# Mutating an antibody Fv against an HTH asnC-type domain-containing protein

This site on an HTH asnC-type domain-containing protein posed a mixed chemical problem: exposed nonpolar side chains lay among acidic residues and arginines. A binder had to cover the greasy surface while leaving nearby charges either paired or in water.

Target sequence: MDQIDLKLIELLRRDARVSISEISSRLNISRATVRARMKKLEKKGVIRGYSIILHNDKTDNFIRGIMMIEVDRHNADRVADILSAFPEVDFIHTTNGRFDLIIELKTQNLAEFDTILRNIRLVSGIKASETHLLLATRRAVLKSR

Starting Fv, heavy chain (HC) and light chain (LC): VH: QVQLVQSGAEVKKPGASVKVSCKASGYTFTWYDMHWVRQAPGQGLEWIGKIYPGDDQTHFNQKFEDRATLTVDRSTSTVYMELSSLRSEDTAVYYCAKFLAIRLDYWGQGTTVTVSS VL: DIQMTQSPSSLSASVGDRVTITCRTSGNRFNAVAWYQQKPGKAPKLLIYNAKYLGDAVPSRFSGSGSGTDYTLTISSLQPEDFATYYCQHVTPDSTTFGGGTKVEIK

In silico complex, binder last:
């Protein structure tokens, strides 16, 4: 993946609806080249898809939480791999300090949240865990009004 | 690609023991539990037990606790299920299955064990 | 321990029919219910896990629902390759239990 592909991806990250003409102009390459590169990135799976972002109060009623996990030495990769197989685990972060992993949980309701906490604690190699339910979320980059 | 390959069919007499192997490939063997499930002719699935190859910890269906043994050979990525004091009702197809999170995602081809006089 | 009661034990249906299979647990445990399809002479294949999620490469005509003690597997439009036996499974930390099975036959 070259510098042109990286710049193309950056433009699409900011606005997936950016026109072929604008990409062509900004990157100083032909429209045909833009189309060819986009198709190549999609076919190779570098671009897996496109999505929309909706306002929170319209569609997002998920229960969200963070679980901080301390693992036995040498188990972080194993535990992370097992945790990635739970659909309720949205993100897994490797971290430094007392905890080794931080995972972000997303469920449709509190009953499912309780269930995934119990299931995760069955994974061997976890020494300790600490879970925080996210009661409200504010976006730092949202425009002030 | 995950693959579980089991040993061949066995014919045993009542009172004998049988040891079925399950060789795993395509994943990190010591990271996931291996389950054993059997199916008698015309019957449903019956759970025997499981083993964690990382530390050899086992759990068994109470029905089999006194007769079943699960062991691993980490050097060959192989799990062994031994069932002793065989009876005719132990005639079944025996499956190994890989556990992922809360599901059995890959199964071996099955090993037929026949117990007859 | 946990008892899984699966119903019906068999059913007859035509291609295109909507088929519903139920599974009831004796315990109110996790949504750790999975569904498997088994064809004669073959090992079971995972269809649904955690009550509602599709296994790998499983057609979207299969769906699962339920919580607590009652769970269902639904085939929205039965296809010729769906004639098989279906099993529910409940998992706990120390054990697993299968339902008795449901044989789906062509009408």
């Amino acid at each position: 993946m070259d510098q042109i592909d990286l710049k193309l991806i950056e433009l699409l990250r900011r606005d997936a609806r950016v026109s072929i003409s604008e990409i062509s102009s900004r990157l100083n390459i032909s429209r045909a080249t833009v189309r060819a590169r986009m198709k190549k990135l999609e076919k190779k799976g570098v671009i897996r898809g496109y999505s929309i972002i909706l306002h929170n109060d319209k569609t997002d009623n998920f229960i969200r939480g963070i679980m901080m996990i301390e693992v036995d030495r040498h188990n972080a990769d194993r535990v992370a791999d097992i945790l990635s197989a739970f659909p309720e685990v949205d993100f897994i972060h490797t971290t430094n300090g007392r905890f080794d992993l931080i995972i972000e949980l997303k469920t449709q309701n509190l009953a499912e949240f309780d269930t995934i906490l119990r299931n995760i604690r069955l994974v061997s190699g976890i020494k300790a865990s600490e879970t925080h339910l996210l009661l409200a979320t504010r976006r730092a980059v949202l425009k002030s009004r | 690609q995950v693959q579980l390959v089991q040993s061949g069919a066995e014919v045993k007499k009542p009172g004998a023991s049988v040891k079925v192997s399950c060789k795993a490939s395509g994943y990190t063997f010591t990271w996931y539990d291996m389950h054993w499930v059997r199916q008698a002719p015309g019957q449903g699935l019956e759970w025997i037990g499981k083993i964690y190859p990382g530390d050899d910890q086992t759990h068994f269906n109470q029905k089999f606790e006194d007769r079943a043994t699960l062991t691993v050979d980490r050097s060959t990525s192989t799990v062994y299920m031994e069932l002793s004091s065989l009876r005719s009702e132990d005639t079944a197809v025996y499956y190994c299955a890989k556990f992922l999170a809360i599901r059995l995602d890959y199964w071996g081809q099955g090993t037929t064990v026949t117990v007859s006089s | 321990d946990i008892q899984m009661t699966q119903s019906p034990s068999s059913l007859s249906a035509s291609v295109g029919d909507r088929v519903t299979i139920t599974c009831r647990t004796s315990g109110n445990r996790f949504n750790a219910v999975a569904w498997y399809q088994q064809k004669p002479g073959k090992a079971p294949k995972l269809l649904i896990y955690n009550a509602k999620y599709l296994g790998d490469a499983v057609p979207s005509r299969f769906s699962g629902s339920g919580s607590g003690t009652d769970y269902t597997l639904t085939i929205s439009s039965l296809q010729p390759e769906d004639f098989a036996t279906y099993y529910c499974q409940h998992v706990t930390p120390d054990s697993t239990t299968f339902g008795g099975g449901t044989k789906v036959e062509i009408k």

Numbering is sequential along each chain rather than following an antibody scheme. All structures and outcomes here were computed predictions, untested by experiment.

In the starting model, HC CDR-H3 lay across target A85, F86 and N119, while HC W31 and Y32 met the helix carrying target D77, R78, D81 and I82. LC Y49 and Y53 covered target P87, and LC F30 and P93 reached target R118 and L122, respectively. Each step was compared with the parent sequence, meaning the best design up to that point.

## Step 1: LC A32V

With A to V at LC position 32, the Fv was predicted to bind worse, and the mutation was dropped. The alanine had no steady target contact, and the variant could not be placed reliably, so contacts did not explain the loss.

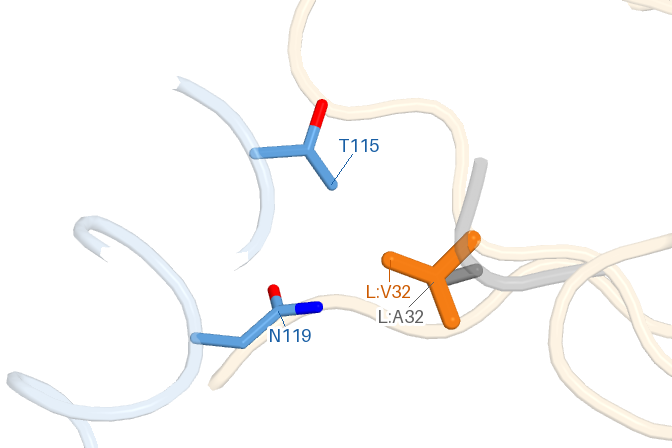
LC A32V near target T115 and N119, with the old side chain gray, the new one orange and target residues blue. In every panel, a dashed line is a polar contact in that particular model; the description keeps to bonds found in a majority of the models.

## Step 2: HC Y32K

I'd call Y to K at HC position 32 a loser for predicted binding. The tyrosine had hydrogen-bonded to target D81 and rested against target I82. Lysine could in principle pair with the aspartate, but no convincing complex emerged, suggesting that charge could not replace the ring and hydroxyl. Tyrosine stayed.

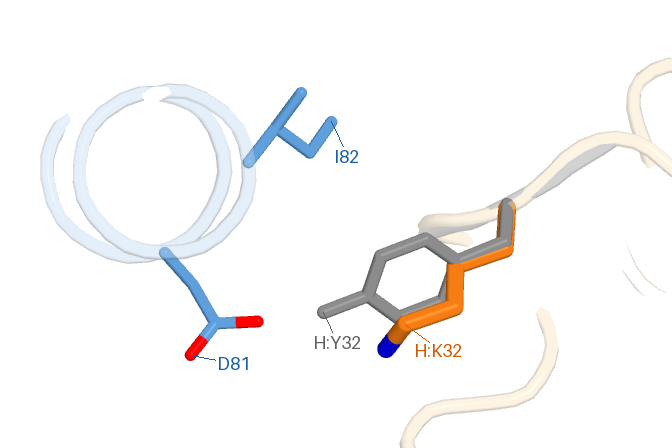
HC Y32K beside target D81 and I82.

## Step 3: LC F30Y and Y53V

After F to Y at LC position 30 and Y to V at LC position 53, the modelled interface was plausibly less stable, and neither was kept. LC F30 had leaned on target R118, and LC Y53 on target P87 and E88. The variant's placement was uncertain. Valine may have been too short to cover that loop, though the pair concealed each mutation's effect.

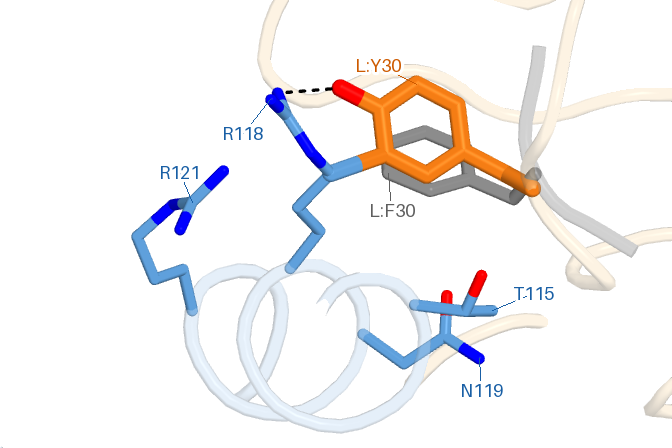
LC F30Y with target T115, R118, N119 and R121.

## Step 4: HC A101Q

Judged against the parent sequence, A to Q at HC position 101 diminished predicted binding and was discarded. Alanine's methyl group had sat against target F86. Glutamine gave no dependable binding geometry, perhaps because a longer side chain did not fit there.

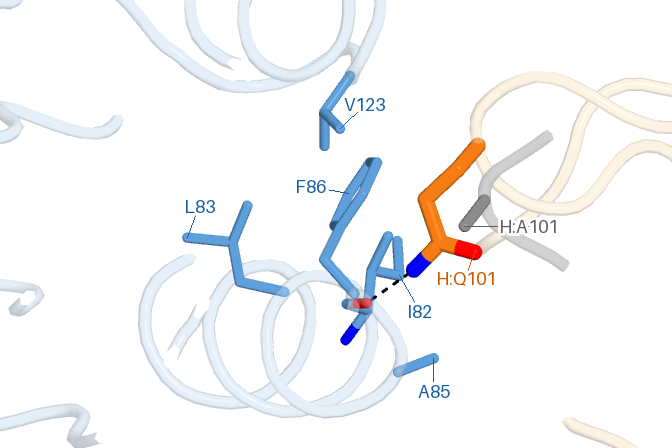
HC A101Q among target I82, A85 and F86.

## Step 5: HC Y32W and LC P93V

The variant with Y to W at HC position 32 and P to V at LC position 93 was predicted to bind worse and was set aside. Its position on the target was unresolved. Tryptophan lacked the hydroxyl suited to target D81, while valine removed a loop-stiffening proline that had touched target L122. Either could have mattered.

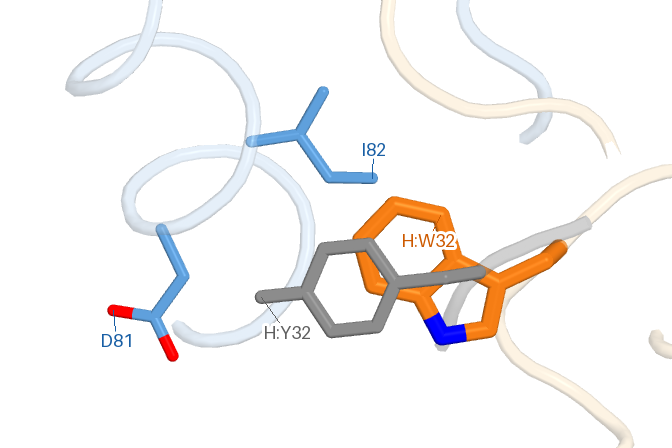
HC Y32W beside target D81 and I82.

## Step 6: HC A101M and LC Y53R

I'd call A to M at HC position 101 with Y to R at LC position 53 a predicted loser for binding, and the parent sequence stood. The original residues had touched target F86 and target P87 and E88, respectively. Their long, flexible replacements gave no reliable complex, possibly through crowding at the first site or lost ring packing at the second.

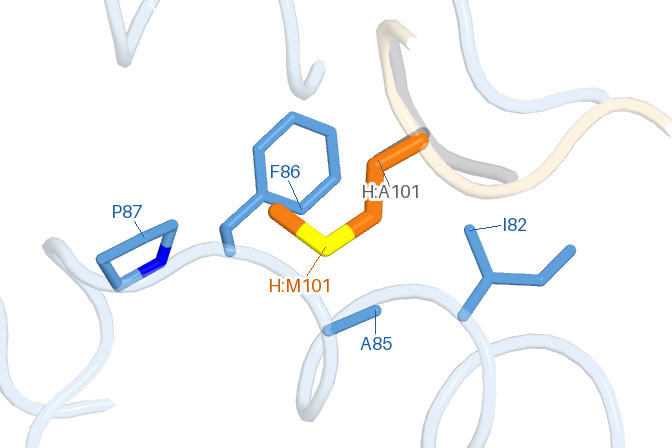
HC A101M near target I82, A85, F86 and P87.

## Step 7: HC R103Y and LC Y53G

After R to Y at HC position 103 and Y to G at LC position 53, the computed interface was plausibly less stable, so both were rejected. The arginine had hydrogen-bonded to the backbone of target A85, and glycine left no side chain to cover target P87 and E88. With the new arrangement uncertain, neither could be blamed alone.

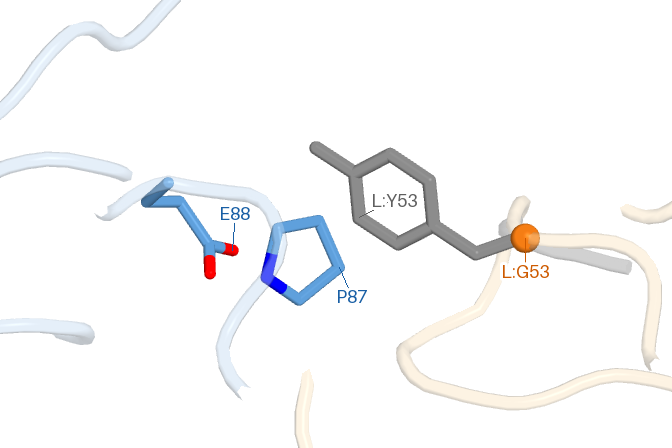
LC Y53G beside target P87 and E88.

## Step 8: HC W31S

Relative to the parent sequence, W to S at HC position 31 weakened predicted binding and was not retained. Tryptophan had spread across target D77, R78 and D81, with a backbone hydrogen bond to that arginine. Serine, probably too small to span this surface, yielded no trustworthy placement.

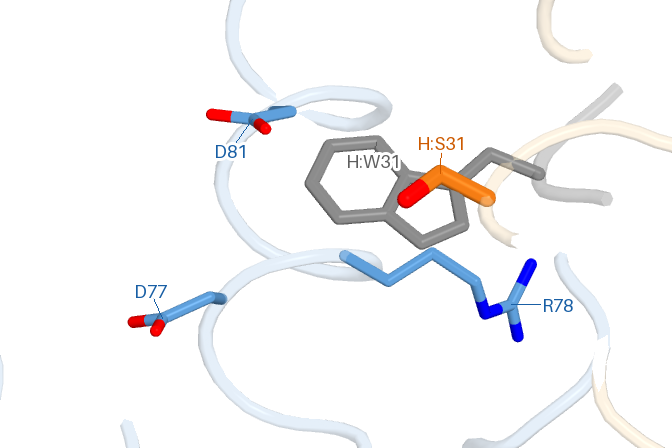
HC W31S with target D77, R78 and D81.

## Step 9: HC W31D

With W to D at HC position 31, the Fv was expected to bind worse, so tryptophan remained. No clear binding mode emerged. Although aspartate might have paired with target R78, it removed the broad ring and risked repulsion from target D77 and D81.

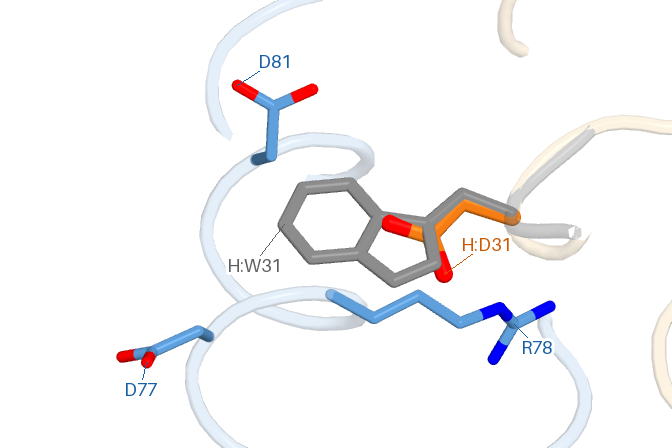
HC W31D with target D77, R78 and D81.

## Step 10: HC I102L

I'd call I to L at HC position 102 a winner for predicted binding, and it entered the parent sequence. Leucine kept isoleucine's contacts with target F86 and N119, while neighbouring HC A101 gained contact with target A85. Moving the branch one carbon farther from the backbone may have let the loop settle more closely without adding bulk.

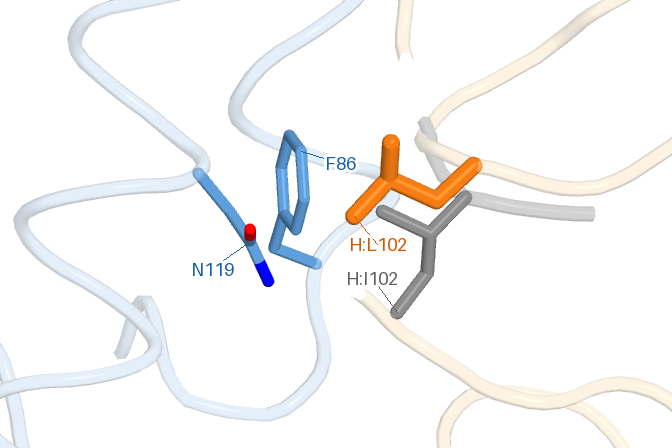
HC I102L beside target F86 and N119.

## Step 11: HC Y52D and LC F30Y

After Y to D at HC position 52 and F to Y at LC position 30, the modelled interface was plausibly more stable, and both were carried forward. HC Y52 had packed against and hydrogen-bonded to target R78, whereas aspartate made no lasting contact. LC Y30 still touched target R118 and also reached target L122.

That added packing, or longer-range attraction between the aspartate and target R78, may have helped, but neither mutation was isolated. The result also cast suspicion on LC Y53V in step 3.

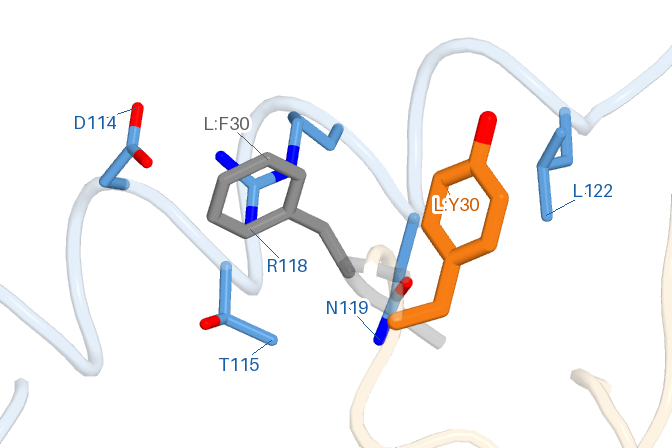
LC F30Y with target T115, R118, N119 and L122.

## Step 12: HC W31N

Judged against the parent sequence, W to N at HC position 31 greatly diminished predicted binding and was dropped. Asparagine preserved the packing and backbone hydrogen bond with target R78 but lost target D77 and D81. HC Y32 also lost its hydrogen bond to target D81, suggesting that tryptophan both covered the helix and helped position its neighbour.

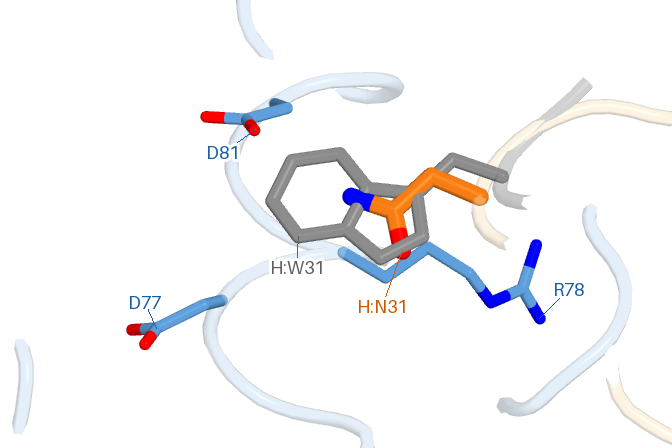
HC W31N with target D77, R78 and D81.

## Step 13: HC L100Y, L102Y and R103L, and LC Y53W

This variant combined L to Y at HC positions 100 and 102, R to L at HC position 103, and Y to W at LC position 53. It was predicted to bind far worse, and nothing was kept. The HC residues had engaged target A85, F86 and N119, while LC Y53 by then also hydrogen-bonded to target E88. No credible complex emerged; larger rings may have crowded the interface as hydrogen-bonding groups were removed.

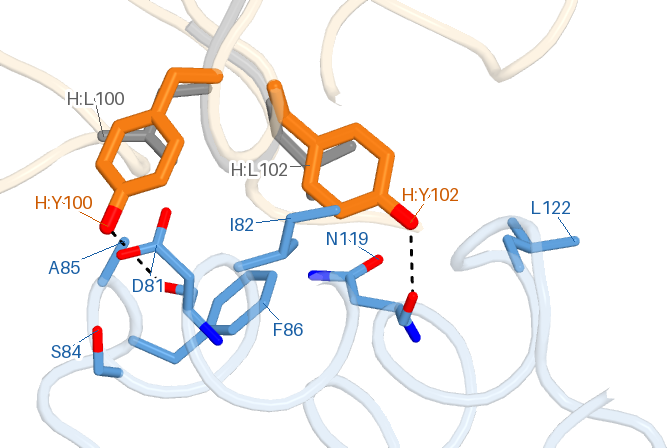
HC L102Y and L100Y near target I82, A85, F86, N119 and L122.

## Step 14: LC Y49R and Y53R

I'd call Y to R at both LC positions 49 and 53 a heavy loser for predicted binding, and the tyrosines stayed. Both had rested on target P87, a typical aromatic pairing with proline. The variant could not be positioned with confidence, suggesting that any attraction to target E88 failed to replace the rings.

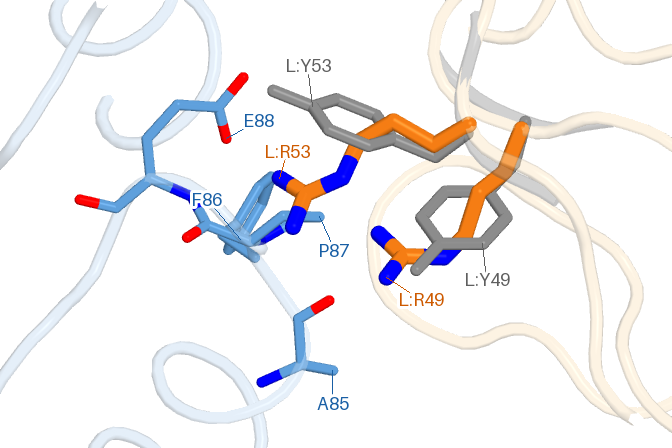
LC Y53R and Y49R near target A85, F86, P87 and E88.

## Step 15: LC R29A, A32V, A51G and D94T

The LC mutations were R to A at position 29, A to V at position 32, A to G at position 51 and D to T at position 94. The predicted interface was plausibly more stable, and all were kept.

LC R29 had made a backbone hydrogen bond to target R118 but also brought two positive charges together. Alanine made no steady contact and may have relieved that repulsion. LC V32, unfavorable alone in step 1, just grazed target N119. LC positions 51 and 94 had no persistent contacts before or after, and LC Y30 lost its contact with target L122. No single mutation could be credited.

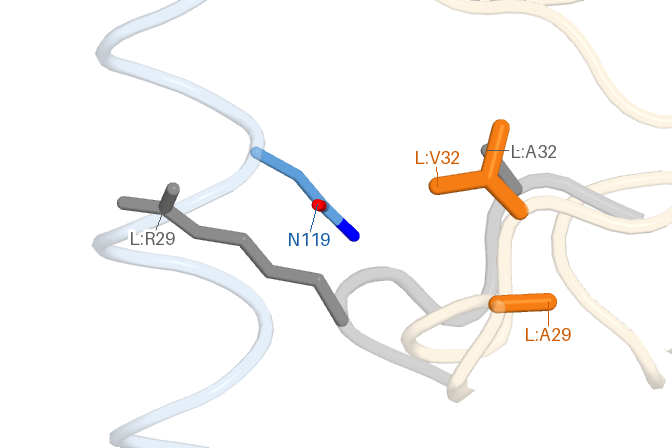
LC R29A and A32V with target N119.

## The resulting design

The best design came from step 15: VH: QVQLVQSGAEVKKPGASVKVSCKASGYTFTWYDMHWVRQAPGQGLEWIGKIDPGDDQTHFNQKFEDRATLTVDRSTSTVYMELSSLRSEDTAVYYCAKFLALRLDYWGQGTTVTVSS VL: DIQMTQSPSSLSASVGDRVTITCRTSGNAYNVVAWYQQKPGKAPKLLIYNGKYLGDAVPSRFSGSGSGTDYTLTISSLQPEDFATYYCQHVTPTSTTFGGGTKVEIK

It carried HC Y52D and I102L with LC R29A, F30Y, A32V, A51G and D94T. It was predicted to bind far better than the starting Fv, with moderate confidence in the modelled interface.

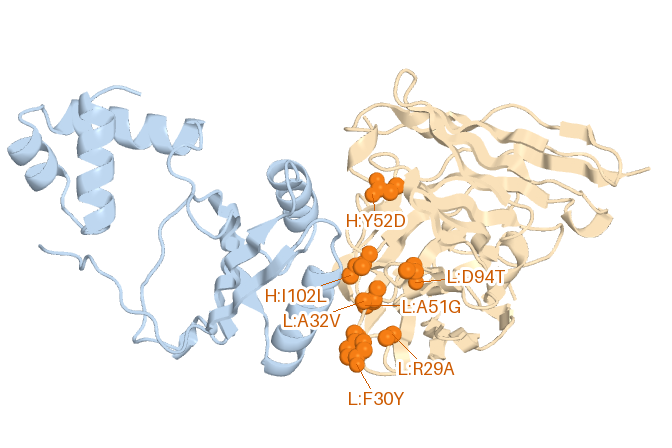
The final complex, with the target pale blue, the binder pale orange and side chains that differ from the start as orange spheres.

## What this target wanted from a binder

The predictions favored aromatic residues flanking a compact nonpolar centre. HC W31 and Y32 covered the helix around target D81, while LC Y49 and Y53 covered target P87. Between them, the preferred CDR-H3 had leucines at HC positions 100 and 102, a small alanine at 101, and an arginine at 103 bonding to the backbone of target A85. At the edges, LC Y30 met target R118 and N119, LC P93 touched target L122, and LC K52 formed a salt bridge with target E112.

The predictions argued against trading those flanking aromatics for small or charged residues, or enlarging the central side chains. More tentatively, they favored keeping positive charge away from target R118.